A minibinder for a bacterial nucleotidyltransferase domain

The target is a bacterial protein containing a nucleotidyltransferase domain, and the sequence here may cover just one domain of it.

Target sequence: MRKKDREILKSLIKKIRSEFKDFRGSYFFGSRVTGNFKPHSDYDIVLLFDQIERKKKLEICGIIGEIEYKYGIFIDMKILTREEFEYNPFFFEEVTTKGIYYDSKQKDIH

The binder is a helical miniprotein of 79 residues.

Starting design: MKELLKEALKEAKENPDEDVYFNIARAAKSMGKDPDEVFAELSKLKKGLSPEEIEEMRKKSKDYTDYMILVLEKIIEKM

A model of the two together, with the target as the first chain:
Amino acid sequence: MRKKDREILKSLIKKIRSEFKDFRGSYFFGSRVTGNFKPHSDYDIVLLFDQIERKKKLEICGIIGEIEYKYGIFIDMKILTREEFEYNPFFFEEVTTKGIYYDSKQKDIH
Amino acid sequence: MKELLKEALKEAKENPDEDVYFNIARAAKSMGKDPDEVFAELSKLKKGLSPEEIEEMRKKSKDYTDYMILVLEKIIEKM
């Protein structure tokens, strides 16, 4: 994963954590994590929360949109509870084994 | 979808302090549409914009709200 990609993702997750006390972390996955990507490839992200309601989704969309604007990127996000994330075991296994977990308590993203 | 985005765009221009996604969600509800389905379709439409178009709109924009207005206008134009 490029240094620029890590900095973008750190900025996003720091913002999310600061605004939502029930945030439980994120997974970065897809081509940018596995290294098989083009310069304009999407950023694939799972965001985990205890509860998900319409207002939270809209606020997160706005935060994501601001990051997309700032860096000229597209973020393909999934906003899920842990239960929803685990409901699709193929997706869950793929993301948790090949993806990178980040919750902004860490100084760096692997 | 086109008429929904035109309504959201009108409201975004009239209420620049409100996030554009709230305008889109409101327009969806007023037309009996599920905002989650509308957002999924909008995501697909945004992916149809080229890197060159995105950079042009970013350079023209004074802020995020202005950028989203340009994005919606471009999407509507291509529909």
């Amino acid at each position: 994963m490029r240094k620029k990609d890590r900095e973008i993702l750190k900025s996003l997750i720091k913002k999310i954590r600061s605004e939502f006390k029930d945030f439980r972390g994120s997974y970065f996955f897809g081509s940018r994590v596995t290294g098989n990507f083009k310069p304009h490839s999407d950023y694939d992200i799972v965001l985990l929360f205890d509860q998900i309601e319409r207002k939270k989704k809209l606020e997160i969309c706005g935060i994501i949109g601001e990051i997309e604007y700032k860096y000229g990127i597209f973020i393909d996000m999934k906003i899920l509870t842990r239960e929803e994330f685990e409901y699709n075991p193929f997706f869950f296994e793929e993301v948790t084994t090949k993806g990178i977990y980040y919750d902004s308590k860490q100084k760096d993203i692997h | 979808m086109k008429e929904l985005l035109k309504e959201a765009l009108k409201e975004a221009k009239e209420n620049p302090d409100e996030d554009v996604y709230f305008n889109i969600a409101r327009a969806a509800k007023s037309m009996g549409k599920d905002p989650d389905e509308v957002f999924a379709e909008l995501s697909k439409l945004k992916k149809g914009l080229s890197p060159e178009e995105i950079e042009e709109m970013r350079k023209k924009s004074k802020d995020y709200t202005d950028y989203m207005i340009l994005v919606l206008e471009k999407i509507i134009e291509k529909m």

The site on the target centres on a helical stretch from Arg54 to Tyr71, where charged side chains surround Leu58, Cys61, Gly62, Gly65 and Tyr69. Nearby are Phe74 and Asp76 in a strand, and His40, Asp42 and Gly72 in loops.

All structures and binding outcomes here are computed predictions, not measurements. Each trial makes one or more swaps in the binder and is compared with the reference, the best design so far, which at first is the starting design.

1. Q: What does p.Tyr21Leu do in the binder's second helix? A: Predicted affinity is much lower, and the reference stays. The binder's Tyr21 rests against the target's Cys61. With leucine, the model cannot place the binder reliably, so there are no new contacts to compare. A short, branched side chain may be unable to cover the surface that a flat ring does.

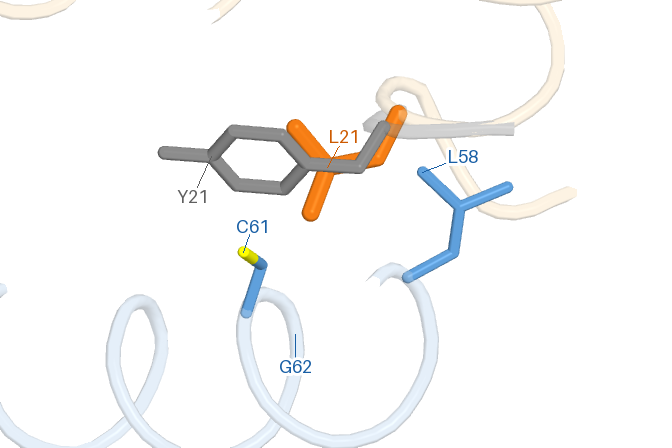
The p.Tyr21Leu swap near target Leu58, Cys61 and Gly62, with the old side chain in gray, the new one in orange and target residues in blue. Each close-up shows one of several predicted models, with close polar atoms joined by dashes; the text counts only contacts that most of the models share.

2. Q: How do p.Ala25Leu and p.Pro35Leu fare together, in the second and third helices? A: Predicted affinity decreases sharply, so neither is kept. Binder Ala25 sits against target Leu58, and Leu25 reaches target Arg54 as well. Leu35 lies against that arginine just as Pro35 does. Elsewhere, binder Phe39 gains contact with target Cys61, while binder Lys29 approaches the similarly positive Arg54. Crowding or repulsion could outweigh the added packing, but the blame cannot be assigned to either swap.

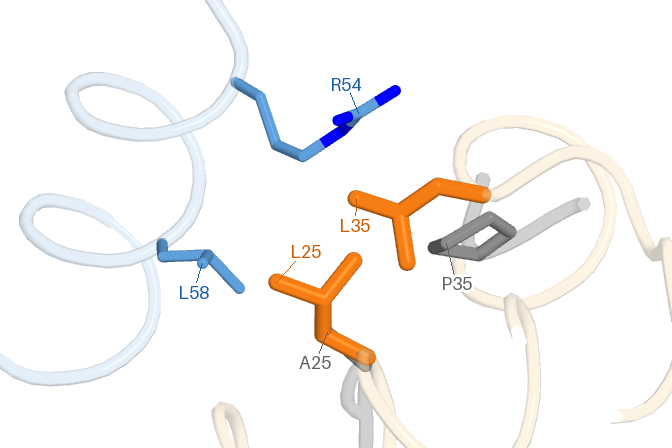
The p.Ala25Leu and p.Pro35Leu swaps with target Arg54 and Leu58.

3. Q: What comes of p.Phe22Met, in the second helix? A: Predicted affinity is essentially unchanged, and the reference holds. Both phenylalanine and methionine lean on the target's Leu58. A flexible, nonpolar chain apparently serves as well as a ring here.

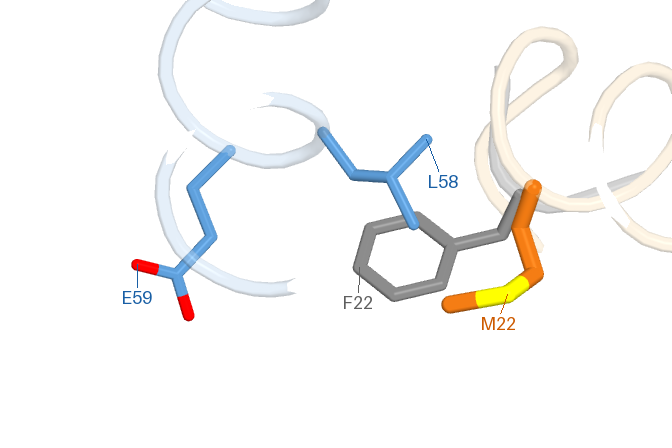
The p.Phe22Met swap with target Leu58 and Glu59.

4. Q: What is the effect of lengthening an acid in the third helix with p.Asp36Glu? A: The variant is expected to be a weaker binder and is set aside. Binder Asp36 forms a salt bridge with target Lys57. Glu36 keeps the bridge and also lies against the lysine, but binder Lys29 again comes near target Arg54. The longer acid may shift this charged patch unfavorably, though the contacts do not settle the cause.

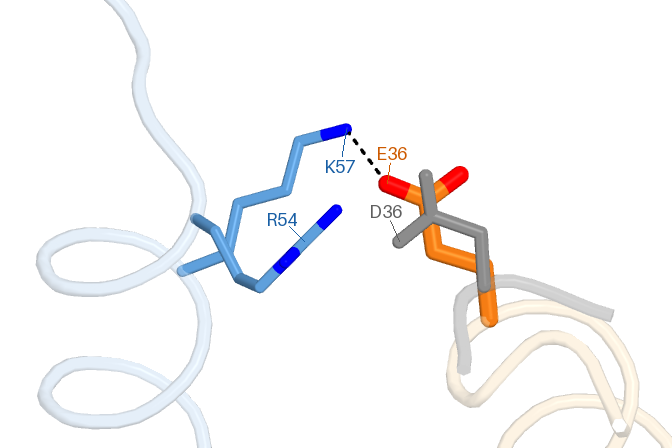
The p.Asp36Glu swap with target Arg54 and Lys57.

5. Q: How does the fifth helix respond to p.Tyr64Pro? A: Predicted affinity decreases, leaving the reference in place. Binder Tyr64 spreads over target Gly65, Glu66 and Tyr69, whereas proline no longer reaches Gly65. Glycine has no side chain, so it leaves an open patch of helix that a flat ring can cover, and losing that cover is a plausible cost. New contacts elsewhere, including binder Leu49 against target Phe74, do not compensate.

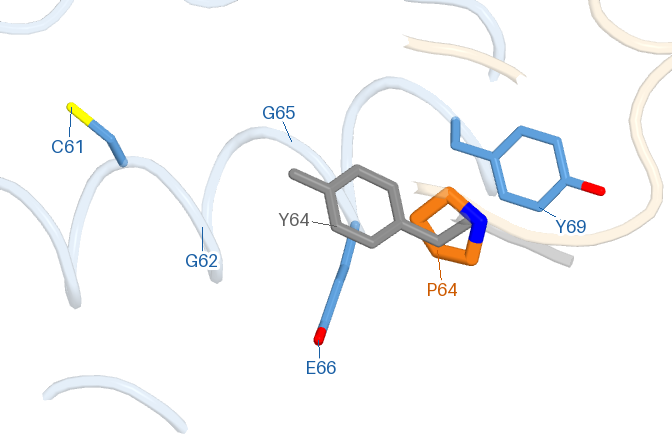
The p.Tyr64Pro swap with target Cys61, Gly62, Gly65, Glu66 and Tyr69.

6. Q: And what about p.Tyr64Leu at the same position? A: This design is expected to be a far weaker binder, and it is dropped. The model finds no dependable arrangement of the two proteins to compare with tyrosine's fit over target Gly65, Glu66 and Tyr69. Since leucine is hydrophobic too, the result suggests that shape matters more here than greasiness. The contacts cannot say why it fares worse than proline.

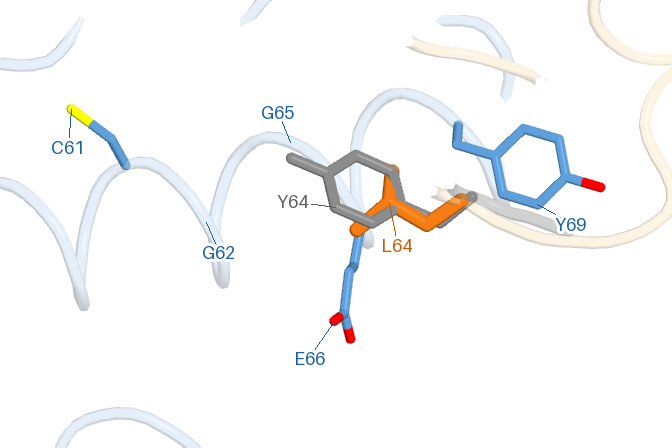
The p.Tyr64Leu variant laid onto the earlier design's pose, with target Gly65, Glu66 and Tyr69.

7. Q: What happens with p.Arg58Phe in the fourth helix? A: Predicted affinity is far lower, so arginine stays. Binder Arg58 hydrogen bonds to the backbone of target Tyr69 and Lys70 and nestles against Tyr69 and Gly72. The variant's position on the target is uncertain. The end of a helix exposes backbone carbonyls that suit a long, positive hydrogen bond donor, and phenylalanine probably suffers because it has nothing to offer them.

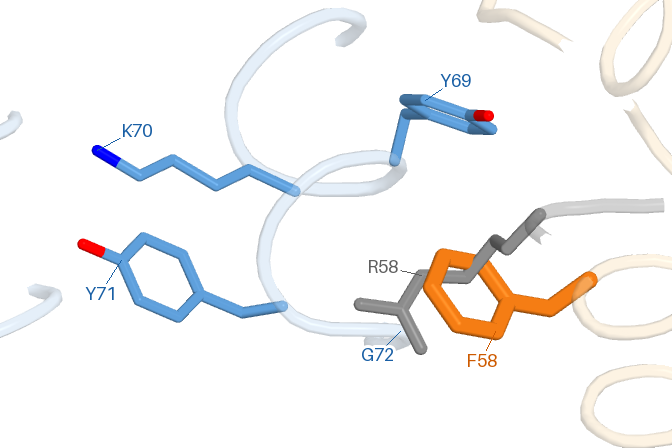
The p.Arg58Phe swap with target Tyr69, Lys70, Tyr71 and Gly72.

8. Q: What does pairing p.Arg58Gln with p.Tyr67Ser, in the fifth helix, bring? A: Predicted affinity decreases greatly, and both swaps are discarded. In the reference, binder Arg58 and Tyr67 both touch target Tyr69, but the variant yields no trustworthy complex. Glutamine can donate hydrogen bonds yet lacks arginine's reach and charge, while serine gives up an aromatic surface. Either loss, or both, could be responsible.

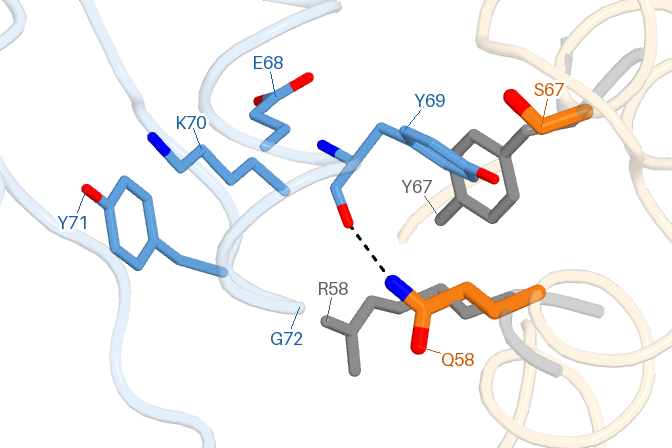
The p.Arg58Gln and p.Tyr67Ser swaps with target Glu68 through Gly72.

9. Q: What does a larger ring do in p.Phe22Trp? A: Predicted affinity stays about level, and the reference is retained. Tryptophan keeps phenylalanine's contact with target Leu58 and extends to target Lys55. There seems to be room for the extra bulk but little reward for it.

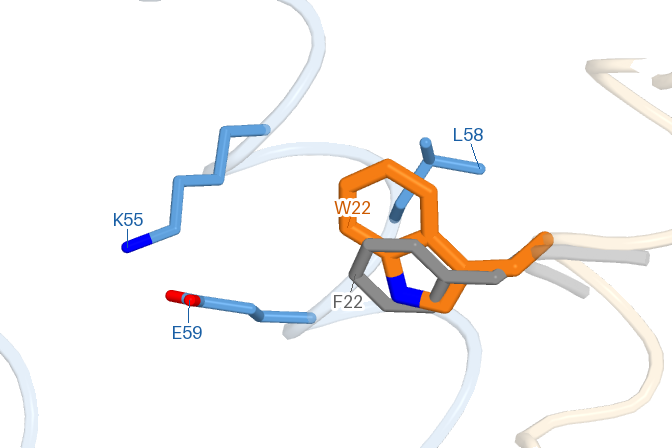
The p.Phe22Trp swap with target Lys55, Leu58 and Glu59.

10. Q: How does p.Phe22Arg fare alongside p.Ile54Met in the fourth helix? A: There is no clear change in predicted affinity, and neither swap is adopted. Arg22 only grazes target Leu58 and Glu59, and Met54 has no consistent partner where Ile54 meets target Gly72. Binder Arg58 also loses its hydrogen bond to target Lys70 while keeping the one to Tyr69, and binder Ser61 slips off Tyr69. These contacts appear dispensable, although opposing effects of the two swaps could be cancelling.

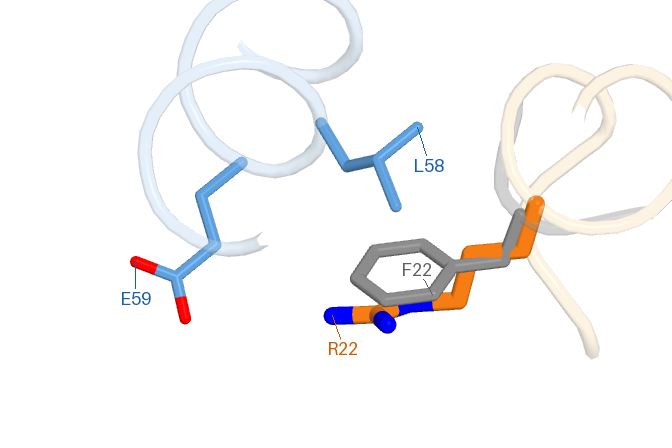
The p.Phe22Arg swap with target Leu58 and Glu59.

11. Q: What follows from p.Ser61Ala and p.Asp63Gly, in the loop before the fifth helix? A: Predicted affinity increases, and this design becomes the reference. Binder Ser61 presses against target Tyr69, while Ala61 only brushes it. Position 63 goes the other way: aspartate hardly meets Tyr69, but glycine hydrogen bonds to it through the binder's backbone. Binder Arg58 stops packing against that tyrosine. Glycine's flexibility may let the loop settle into the new bond, though neither swap is tested alone.

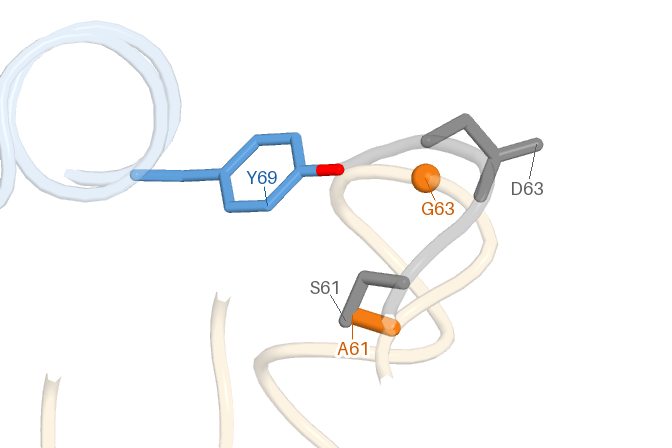
The p.Ser61Ala and p.Asp63Gly swaps with target Tyr69.

12. Q: What does p.Phe39Leu do in the third helix? A: Predicted affinity is higher, so Leu39 joins Ala61 and Gly63 in a new reference. Leucine sits against target Leu58 just as phenylalanine does. The differences appear in the binder's second helix, where Tyr21 now reaches target Gly62 and Phe22 reaches target Glu59. The smaller side chain may allow that neighboring helix to sit more snugly on the target.

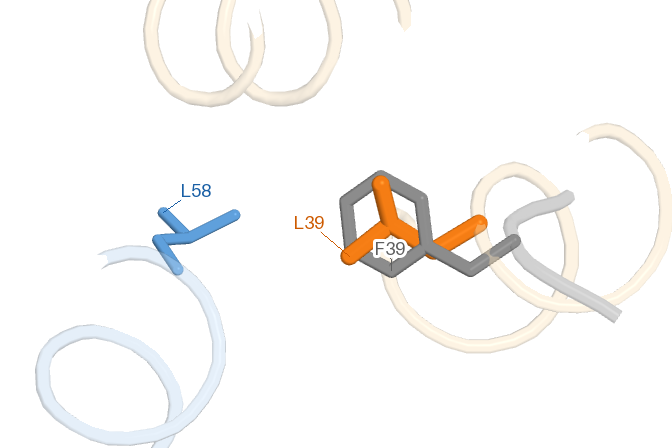
The p.Phe39Leu swap with target Leu58.

13. Q: How does p.Tyr21Met fare on this background? A: The variant is expected to be a weaker binder, and tyrosine remains. Binder Tyr21 covers target Cys61 and Gly62, while methionine holds only Cys61. Binder Ile54 also leaves target Gly72. Binder Asp19 moves away from the similarly negative target Glu66, but that does not offset the loss. Together with the leucine trial, this points to a preference for a broad ring at position 21.

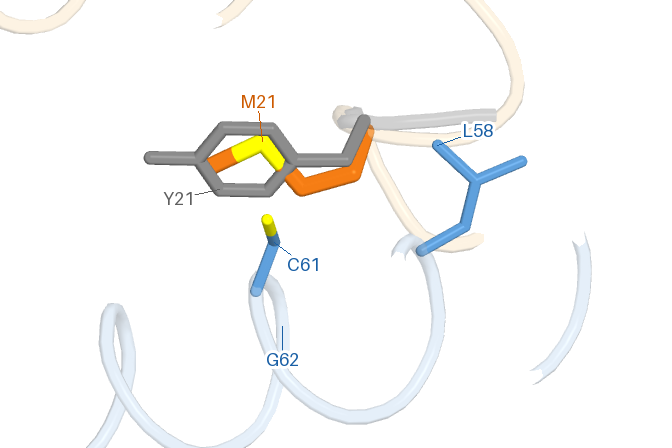
The p.Tyr21Met swap with target Leu58, Cys61 and Gly62.

14. Q: What is the result of combining p.Pro51Gln, in the fourth helix, with p.Tyr64Phe? A: Predicted affinity is about the same, so the reference stands. Gln51 keeps proline's contact with target His40 and adds a hydrogen bond to the backbone of target Gly72. Phe64 covers target Gly65, Glu66 and Tyr69 as tyrosine does. The pair alone cannot show whether each swap is neutral or one offsets the other.

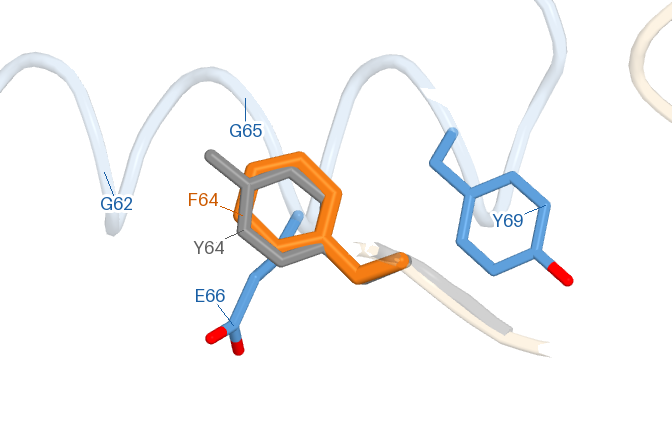
The p.Tyr64Phe swap with target Gly62, Gly65, Glu66 and Tyr69.

15. Q: What does p.Tyr64Phe do by itself? A: It leaves predicted affinity largely unchanged and is not carried forward. The ring retains target Gly65, Glu66 and Tyr69. Elsewhere, binder Ala61 settles against target Tyr69 and binder Leu39 loses target Leu58. Set beside proline and leucine, phenylalanine suggests that the ring is what counts at position 64 and the hydroxyl is optional.

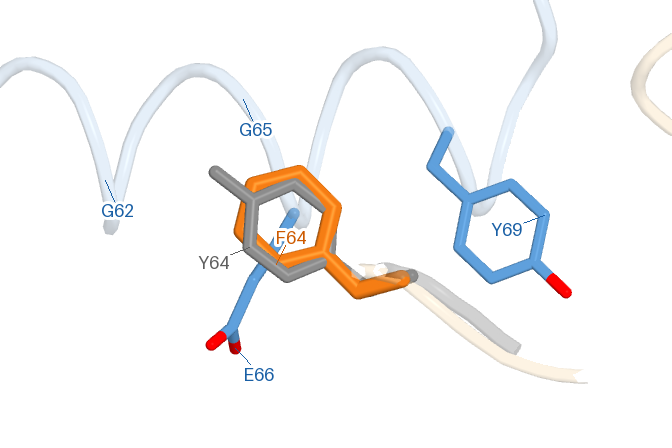
The p.Tyr64Phe swap alone, with target Gly62, Gly65, Glu66 and Tyr69.

16. Q: And p.Pro51Gln by itself? A: Predicted affinity hardly moves, and the reference keeps its proline. Glutamine lies against target His40 as proline does, and it hydrogen bonds to both His40 and the backbone of target Gly72. Such bonds may do little more than replace those the same groups would make with water.

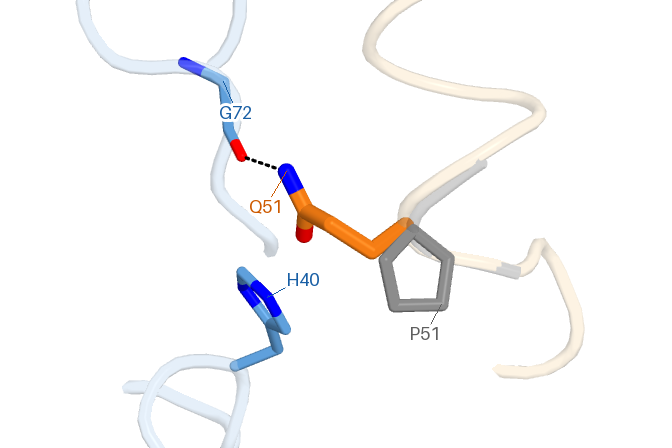
The p.Pro51Gln swap with target His40 and Gly72.

The best design overall is the one from trial 12, carrying p.Phe39Leu, p.Ser61Ala and p.Asp63Gly. It is expected to be a much stronger binder than the starting design, and its interface is modelled with confidence.

Final design: MKELLKEALKEAKENPDEDVYFNIARAAKSMGKDPDEVLAELSKLKKGLSPEEIEEMRKKAKGYTDYMILVLEKIIEKM

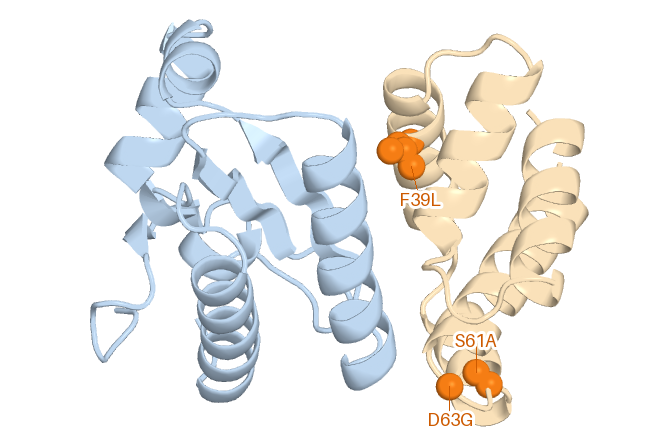
The whole final complex, with the target in pale blue, the binder in pale orange and the side chains that differ from the start as orange spheres.

So what does this target want? The predictions favor flat aromatic rings over the glycine-bearing face of its helix: binder Tyr21 on target Cys61 and Gly62, and tyrosine or phenylalanine at binder position 64 on target Gly65, Glu66 and Tyr69. They favor binder Arg58 at the backbone where that helix ends, and the Ala61 and Gly63 pair in the loop beside target Tyr69. Against target Leu58, leucine is preferred to phenylalanine at binder position 39.

Among the charges, aspartate is favored over glutamate at binder position 36, facing target Arg54 and Lys57. The final model also has salt bridges from binder Asp34 to target Arg54, binder Lys46 to target Glu68, and binder Lys47 to target Asp42 and Asp76, though no trial tests them. Binder positions 22 and 51 tolerate the alternatives tried, without a predicted gain.

The predictions argue against nonaromatic side chains at binder positions 21 and 64, against giving up Arg58, and against placing leucines at 25 and 35 together. They also caution against trusting a swap just because it adds contacts, since extra packing and hydrogen bonds often leave predicted affinity unchanged or lower.